Side-chain substitutions in a nanobody directed at a DUF982 protein

A protein surface that mixes nonpolar side chains with charged and polar groups poses a chemical problem: a binder must cover the former without depriving the latter of hydrogen bonds. Here that surface was a largely helical site on a DUF982 domain-containing protein from Rhizobiaceae, and the binder was a 116-residue nanobody. All structures and outcomes were computed, and none came from a binding experiment.

Target sequence: MASVITILFSSRWRRSVNVGTDDLLSLQIRGPADAIRHMRENFRCKSGPTYWHAFELCHAAVRGELQTEFARAPFVAACAEDDAVARGG

Starting nanobody: QVQLQESGGGLVQAGGSLRLSCVASGRTSGLKLTVWFRQAPGKERKFVAAIRDSTANYAESVKGRFTISRDNAKNTVHLQMNSLKPEDTAVYYCHSYDDDTGRLYWGKGTQVTVSS

Here is the predicted structure of the unmutated complex.
Amino acid sequence: MASVITILFSSRWRRSVNVGTDDLLSLQIRGPADAIRHMRENFRCKSGPTYWHAFELCHAAVRGELQTEFARAPFVAACAEDDAVARGG
Amino acid sequence: QVQLQESGGGLVQAGGSLRLSCVASGRTSGLKLTVWFRQAPGKERKFVAAIRDSTANYAESVKGRFTISRDNAKNTVHLQMNSLKPEDTAVYYCHSYDDDTGRLYWGKGTQVTVSS
Repeated sequence: MASVITILFSSRWRRSVNVGTDDLLSLQIRGPADAIRHMRENFRCKSGPTYWHAFELCHAAVRGELQTEFARAPFVAACAEDDAVARGG
Repeated sequence: QVQLQESGGGLVQAGGSLRLSCVASGRTSGLKLTVWFRQAPGKERKFVAAIRDSTANYAESVKGRFTISRDNAKNTVHLQMNSLKPEDTAVYYCHSYDDDTGRLYWGKGTQVTVSS
């Protein structure tokens, strides 16, 4: 295998995404790589089209195939859906 | 509510071309990001191309062969697929994200089959 994949772990959204309701301990998600880690480690429901859409687009952004900013709104939607699941919705 | 409908799939020989369309209907004013995914038999859906406003991005495997474009007057996103290969065989889905409501919409998909 001779291919080299550029991985953009440090790429950041212009505006980070804050997750959680605790002012002191809110988690700041700064870009697609952070988002992937958060989705893998902290999401309560890791299924469905909203989750999969965000997960795949964040990975595409890390691979350099998708502009970093394009993955932000999908991630926000996934967070909102996961938050609704936590509240019993 | 928003409905997405893909069309333009079919059977084509390797090297041929197809043009897919994703037509949005309903409350479409907030639909800014549209993404094409594809799903080969037995595999997960994979990113193909995305358009937001007039900026397009492509998976490496399709770059230079596929072109995504938007016709705002018709609420339609197109995927022009040239130089098709058997490995492009898949069901192609469009997904669109509504910036105003935060909702994601998707269609039922359209089959593309490329024979050698």

Residues were numbered sequentially along each chain, without an antibody numbering scheme. In the starting model, framework residues F37 and F47 lay against the target's E56 and L57. CDR2 met target L66, Q67 and F70, while CDR3 reached target T50, H53, A73 and A77. Every substitution was made in the nanobody, and each round was built on and compared with the running best.

Round 1 combined R52K, S54G and T55I in CDR2 with Y97V in CDR3, and predicted binding was improved. Positions 52 and 55 still packed against target F70, whose ring plausibly suited isoleucine better than threonine, while position 54 made no lasting contact in either form. V97 kept the contact with target A73 but gave up the tyrosine's hydrogen bond to that residue's backbone and its contact with A77. No single change could be credited, and all four entered the running best.

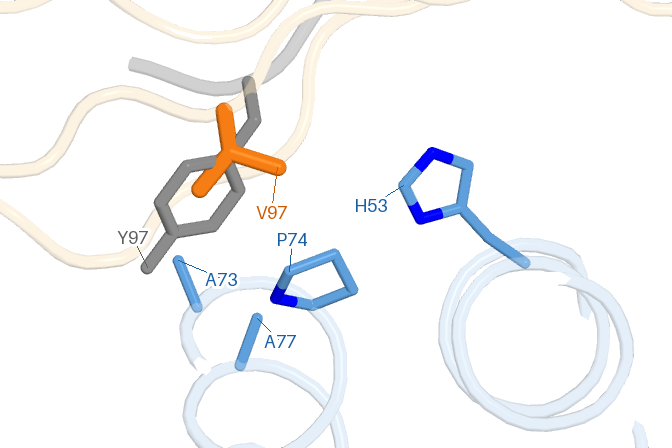
Y97V beside target H53, A73, P74 and A77, with the old side chain gray, the new one orange and target residues blue, as in all close-ups. Dashes in these pictures mark polar contacts in a single prediction; the text goes by what most predictions agree on, which may be fewer bonds.

In round 2, L33Y and V35A in CDR1 gave a much poorer predicted binder. Y33 retained the leucine's contacts with target F70 and P74, reached A73 and hydrogen-bonded to H53, but A35 lost the valine's hold on target L57. The nanobody shifted, parting its F37 from target E56 and L57 and breaking the backbone hydrogen bond from F47 to E56. The new contacts apparently did not repay this disturbance, and both substitutions were discarded.

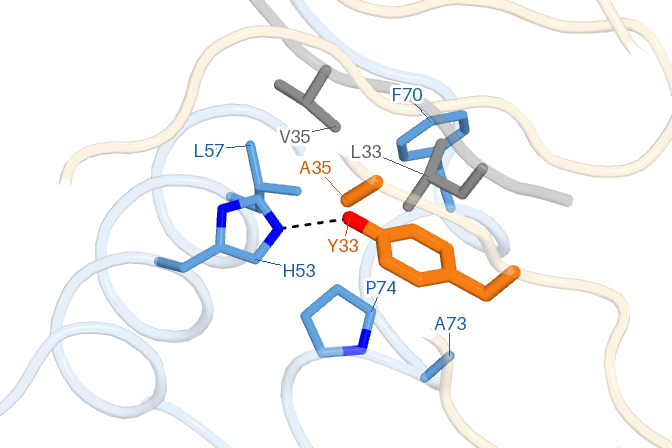
L33Y and V35A with target H53, L57, F70, A73 and P74.

Round 3 introduced T34M, K52D, V97Y and G102L, and predicted binding was far weaker. Previously, K52 had rested on target F70 and V97 on A73, G102 had only grazed A77, and T34 had made no persistent contact. The variant could not be placed reliably on the target, so its contacts offered no explanation, and it was dropped.

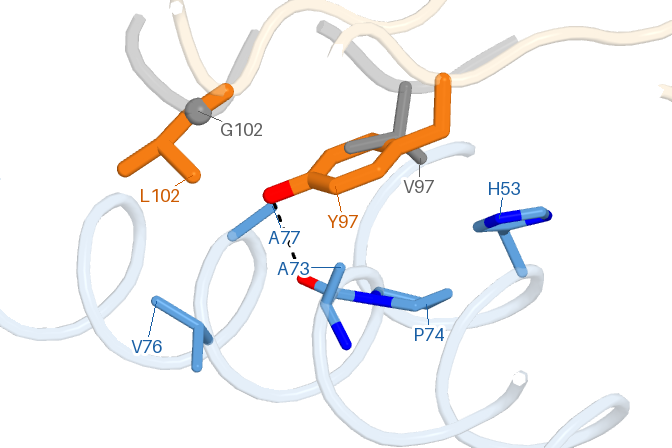
V97Y and G102L with target H53, A73, P74, V76 and A77.

With L33F and Y58T in round 4, predicted binding was essentially unchanged. Phenylalanine covered target F70 and P74 as leucine had, suggesting room for a larger nonpolar group in this part of CDR1. Position 58 in CDR2 only brushed target E65 with either side chain. The nanobody's L104 lost contact with target T50, and the running best stood.

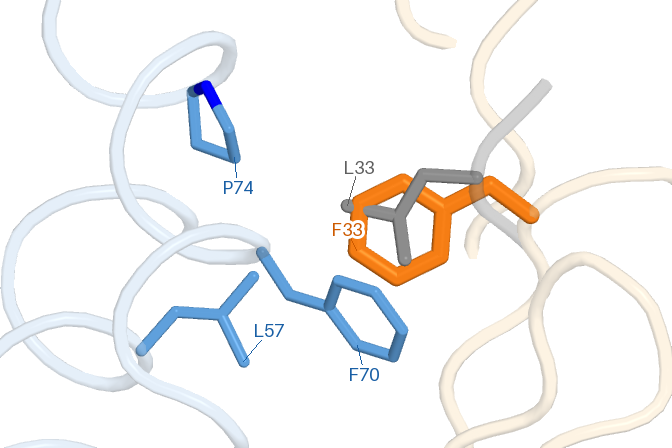
L33F with target L57, F70 and P74.

Round 5 tested L33I, V35P, Y58F and A59V, which were predicted to destabilize the complex greatly. No dependable binding mode emerged. Positions 33 and 35 had covered target F70, P74 and L57, whereas 58 and 59 had been peripheral, near E65. Proline lacks a backbone NH and may have disrupted the strand carrying position 35, but its effect was not isolated. None was kept.

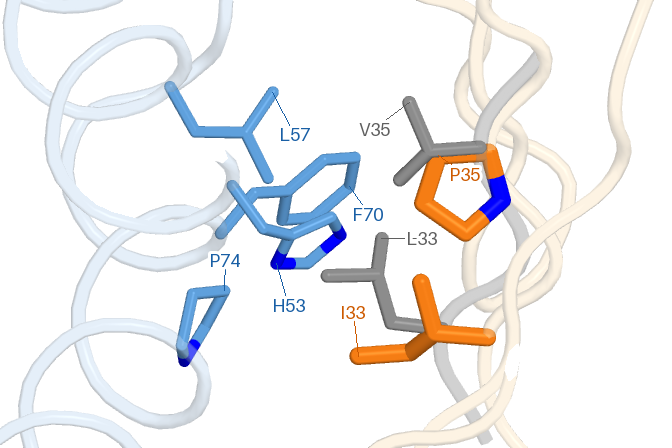
L33I and V35P, laid onto the earlier design's pose, with target H53, L57, F70 and P74.

In round 6, K52D and V97Y made a far poorer predicted binder, again without a reliable placement. This pair therefore sufficed for a loss like that of round 3. Aspartate replaced the long aliphatic stem of lysine with a short carboxylate, probably a poor neighbor for target F70. Tyrosine added bulk near target A73, although the starting design had accommodated it. The pair was rejected.

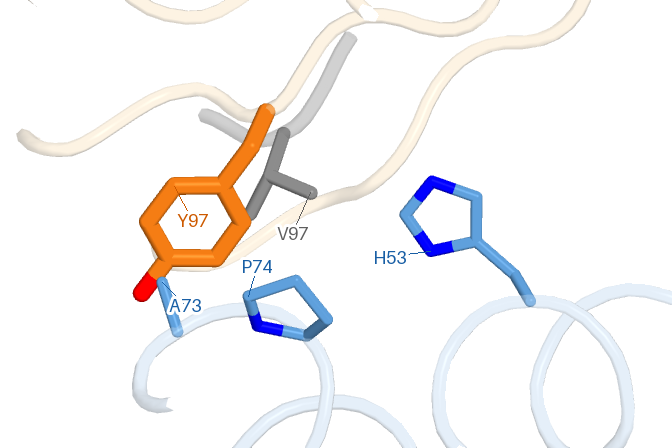
V97Y, laid onto the earlier design's pose, with target H53, A73 and P74.

Round 7 placed D99E and G102I in CDR3, and predicted binding was stronger. Longer by a methylene, E99 packed against target A73, which the aspartate had scarcely reached. I102 covered target V76 and A77, where glycine had offered almost nothing, and L104 gained contact with target P49. Fuller coverage of these nonpolar side chains was a plausible cause, and both substitutions joined the running best.

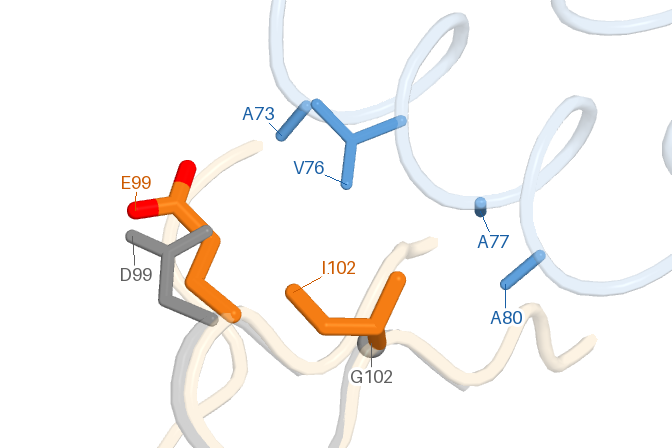
G102I and D99E with target A73, V76, A77 and A80.

Predicted binding was reduced in round 8 by A59V and E99M. V59 pressed against target E65, which alanine had only skimmed, and M99 met target A73 as glutamate had. L104 lost target P49. Placing a larger nonpolar group beside a carboxylate may have been unfavorable, but the contacts did not settle the cause, and neither change was retained.

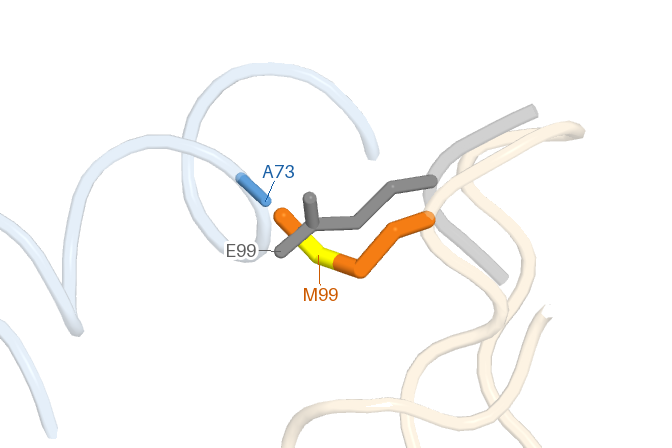
E99M with target A73.

Round 9 applied K52D and V97Y to the running best that now carried E99 and I102, and predicted binding was much weaker. K52 had lain on target F70, and V97 on A73 and P74, but the variant had no trustworthy modelled position. The added CDR3 packing evidently could not compensate, and the pair was set aside.

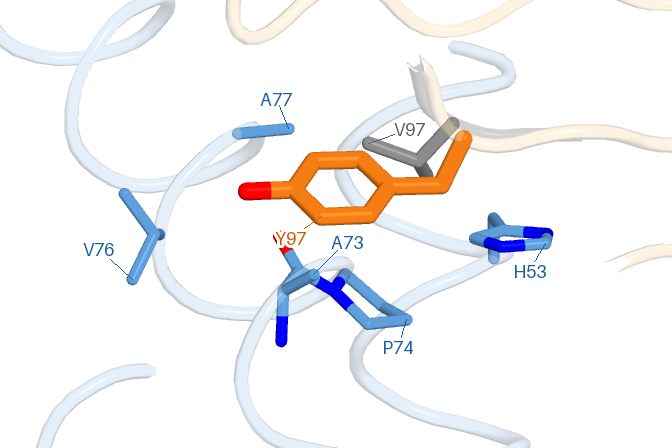
V97Y, laid onto the earlier design's pose, with target H53, A73, P74, V76 and A77.

In round 10, K52Y and A59N in CDR2 yielded a poorer predicted binder. Tyrosine packed against target F70 as lysine had, so pairing aromatic rings brought no evident benefit. N59 made only glancing contact with target R63 and E65, and L104 again lost target P49. These small differences did not clearly explain the decline, and the running best was kept.

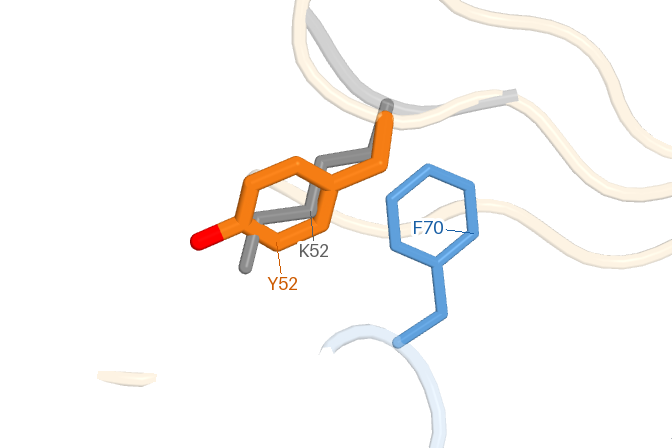
K52Y with target F70.

Round 11 paired N57S in CDR2 with V97T in CDR3, leaving predicted binding about the same. Serine preserved the asparagine's hydrogen bond to the backbone of target Q67 and its contact with L66, but no longer packed against Q67 or F70. T97, similar in shape to valine, kept target A73 and lost P74, while L104 lost P49. Small polar residues thus seemed tolerable at both positions, though neither was adopted.

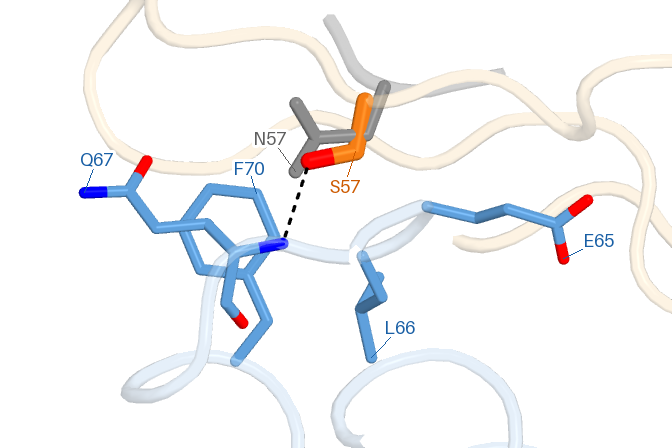
N57S with target E65, L66, Q67 and F70.

N57Y and L104R, in round 12, were predicted to destabilize the complex severely, and no reliable arrangement was found. Tyrosine was probably too large to reproduce the nanobody's short hydrogen bond from N57 to the target Q67 backbone. Arginine put a long, charged chain where leucine had covered target P49, T50 and H53. Either could have been responsible, and both were discarded.

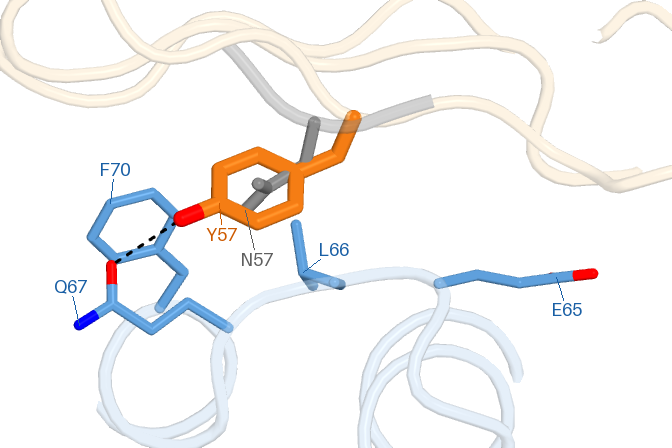
N57Y with target E65, L66, Q67 and F70.

Round 13 introduced V35S and I55R, and predicted binding was weaker. R55 kept the isoleucine's contact with target F70 and added packing and a hydrogen bond with Q67. However, S35 hardly reached target H53 and L57, both of which valine had covered, and the nanobody's H95 lost its hydrogen bond to H53. The central losses appeared to outweigh the gain at the edge, and the variant was not kept.

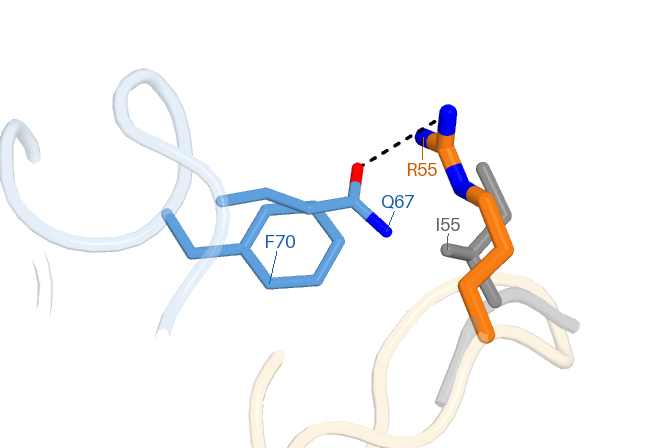
I55R with target Q67 and F70.

In round 14, N57L and L104Y produced a much poorer predicted binder whose placement was too uncertain to interpret. Leucine resembles asparagine in size, but its side chain cannot hydrogen-bond to the backbone of target Q67. Tyrosine may also have crowded target P49, T50 and H53. As in round 12, the two positions could not be separated, and the running best remained.

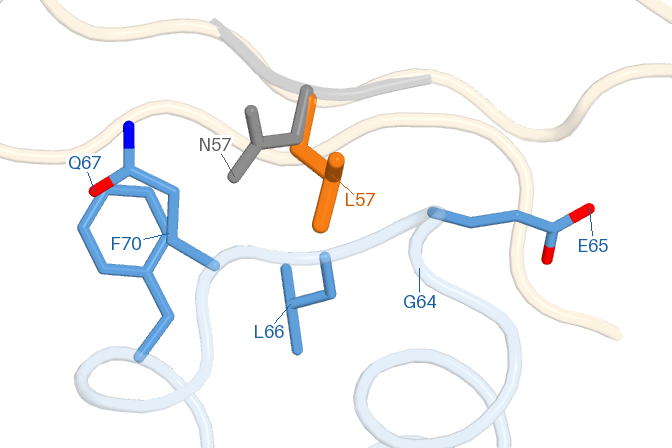
N57L, laid onto the earlier design's pose, with target G64, E65, L66, Q67 and F70.

Round 15 combined I55T, V97Y, E99D and L104A, with no appreciable change in predicted binding. T55 still met target F70, and Y97 added target L57 to its contacts with A73 and P74. D99 drew back from A73, and A104 only grazed target T50 and A77. Framework R45 gained packing and a hydrogen bond with target H53, while V35 lost H53 and I102 lost A77. The tolerance of Y97 here made K52D the likelier cause of the losses in rounds 3, 6 and 9, although it was never tested alone. Nothing was carried forward.

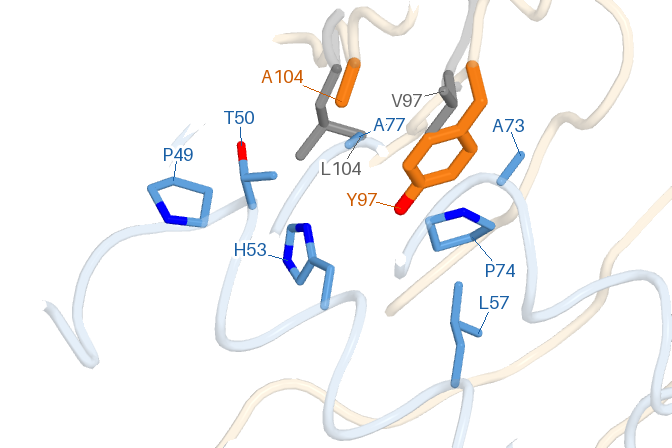
V97Y and L104A with target P49, T50, H53, L57, A73, P74 and A77.

In round 16, I102D and L104A in CDR3 gave a better predicted binder. D102 kept target V76 but lost A77, and A104 kept T50 but lost P49 and H53. Neighboring nanobody residues filled in: V97 reached target A77, W106 reached T50, and R45 hydrogen-bonded to H53, although V35 lost its contact there. That bond had also appeared with L104A in round 15, suggesting that the smaller side chain let the framework settle against the histidine. The contacts did not explain what aspartate contributed. Both substitutions entered the running best.

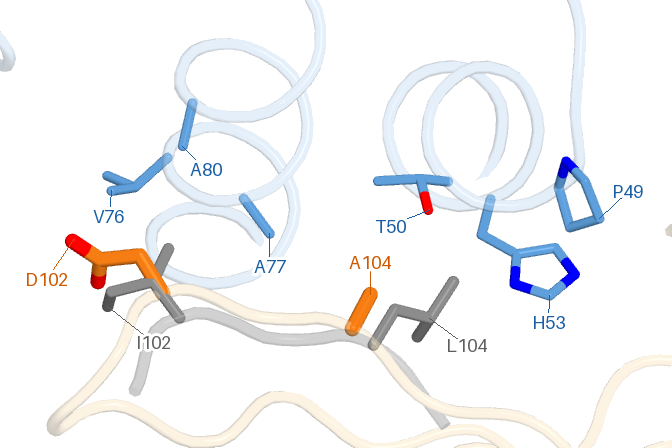
L104A and I102D with target P49, T50, H53, V76, A77 and A80.

Round 17 tested L33A, V35T, Y58D and A104L, and predicted binding was greatly reduced. A33 kept target F70 but lost P74, T35 nearly lost target L57, and D58 brought a like charge to the fringe of target E65. L104 touched target T50 and A77, while the bond from R45 to H53 disappeared. I55 and N57 of the nanobody also left target F70. New contacts from its E44 to target W52 and its A50 to F70 apparently did not offset the thinner CDR1 packing and these other losses, and the variant was rejected.

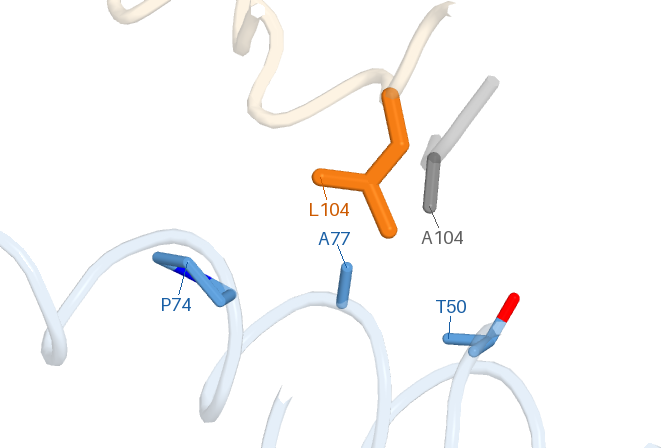
A104L with target T50, P74 and A77.

The best design overall was that of round 16, a far better predicted binder than the starting nanobody, with a confidently modelled interface. It differed from the start by R52K, S54G, T55I, Y97V, D99E, G102D and L104A.

Final nanobody: QVQLQESGGGLVQAGGSLRLSCVASGRTSGLKLTVWFRQAPGKERKFVAAIKDGIANYAESVKGRFTISRDNAKNTVHLQMNSLKPEDTAVYYCHSVDEDTDRAYWGKGTQVTVSS

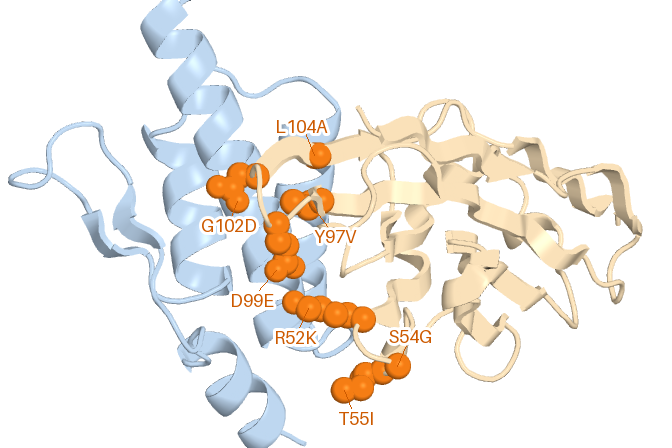
The whole final complex, with the target pale blue, the nanobody pale orange and side chains that differ from the start as orange spheres.

Because substitutions always came in groups, preferences at single positions remained inferences. The predictions favored a nonpolar center, with nanobody V35, F37 and F47 around target L57 and leucine or phenylalanine at 33 over target F70 and P74. They favored lysine at 52 and isoleucine at 55 against F70, and a small hydrogen-bonding residue, asparagine or serine, at 57 for the target Q67 backbone. The best model also held backbone hydrogen bonds from nanobody F47 to target E56 and from nanobody E60 to target E65.

In CDR3, the predictions favored V97 and E99 over target A73, a side chain at 102 that reached target V76, and alanine at 104, with H95 and framework R45 hydrogen-bonding to target H53 and W106 covering P49 and T50. They disfavored variants carrying aspartate at 52, a smaller or polar residue or proline at 35, leucine or tyrosine at 57, and arginine or tyrosine at 104. New hydrogen bonds did not improve predicted binding when they came with looser packing around target L57.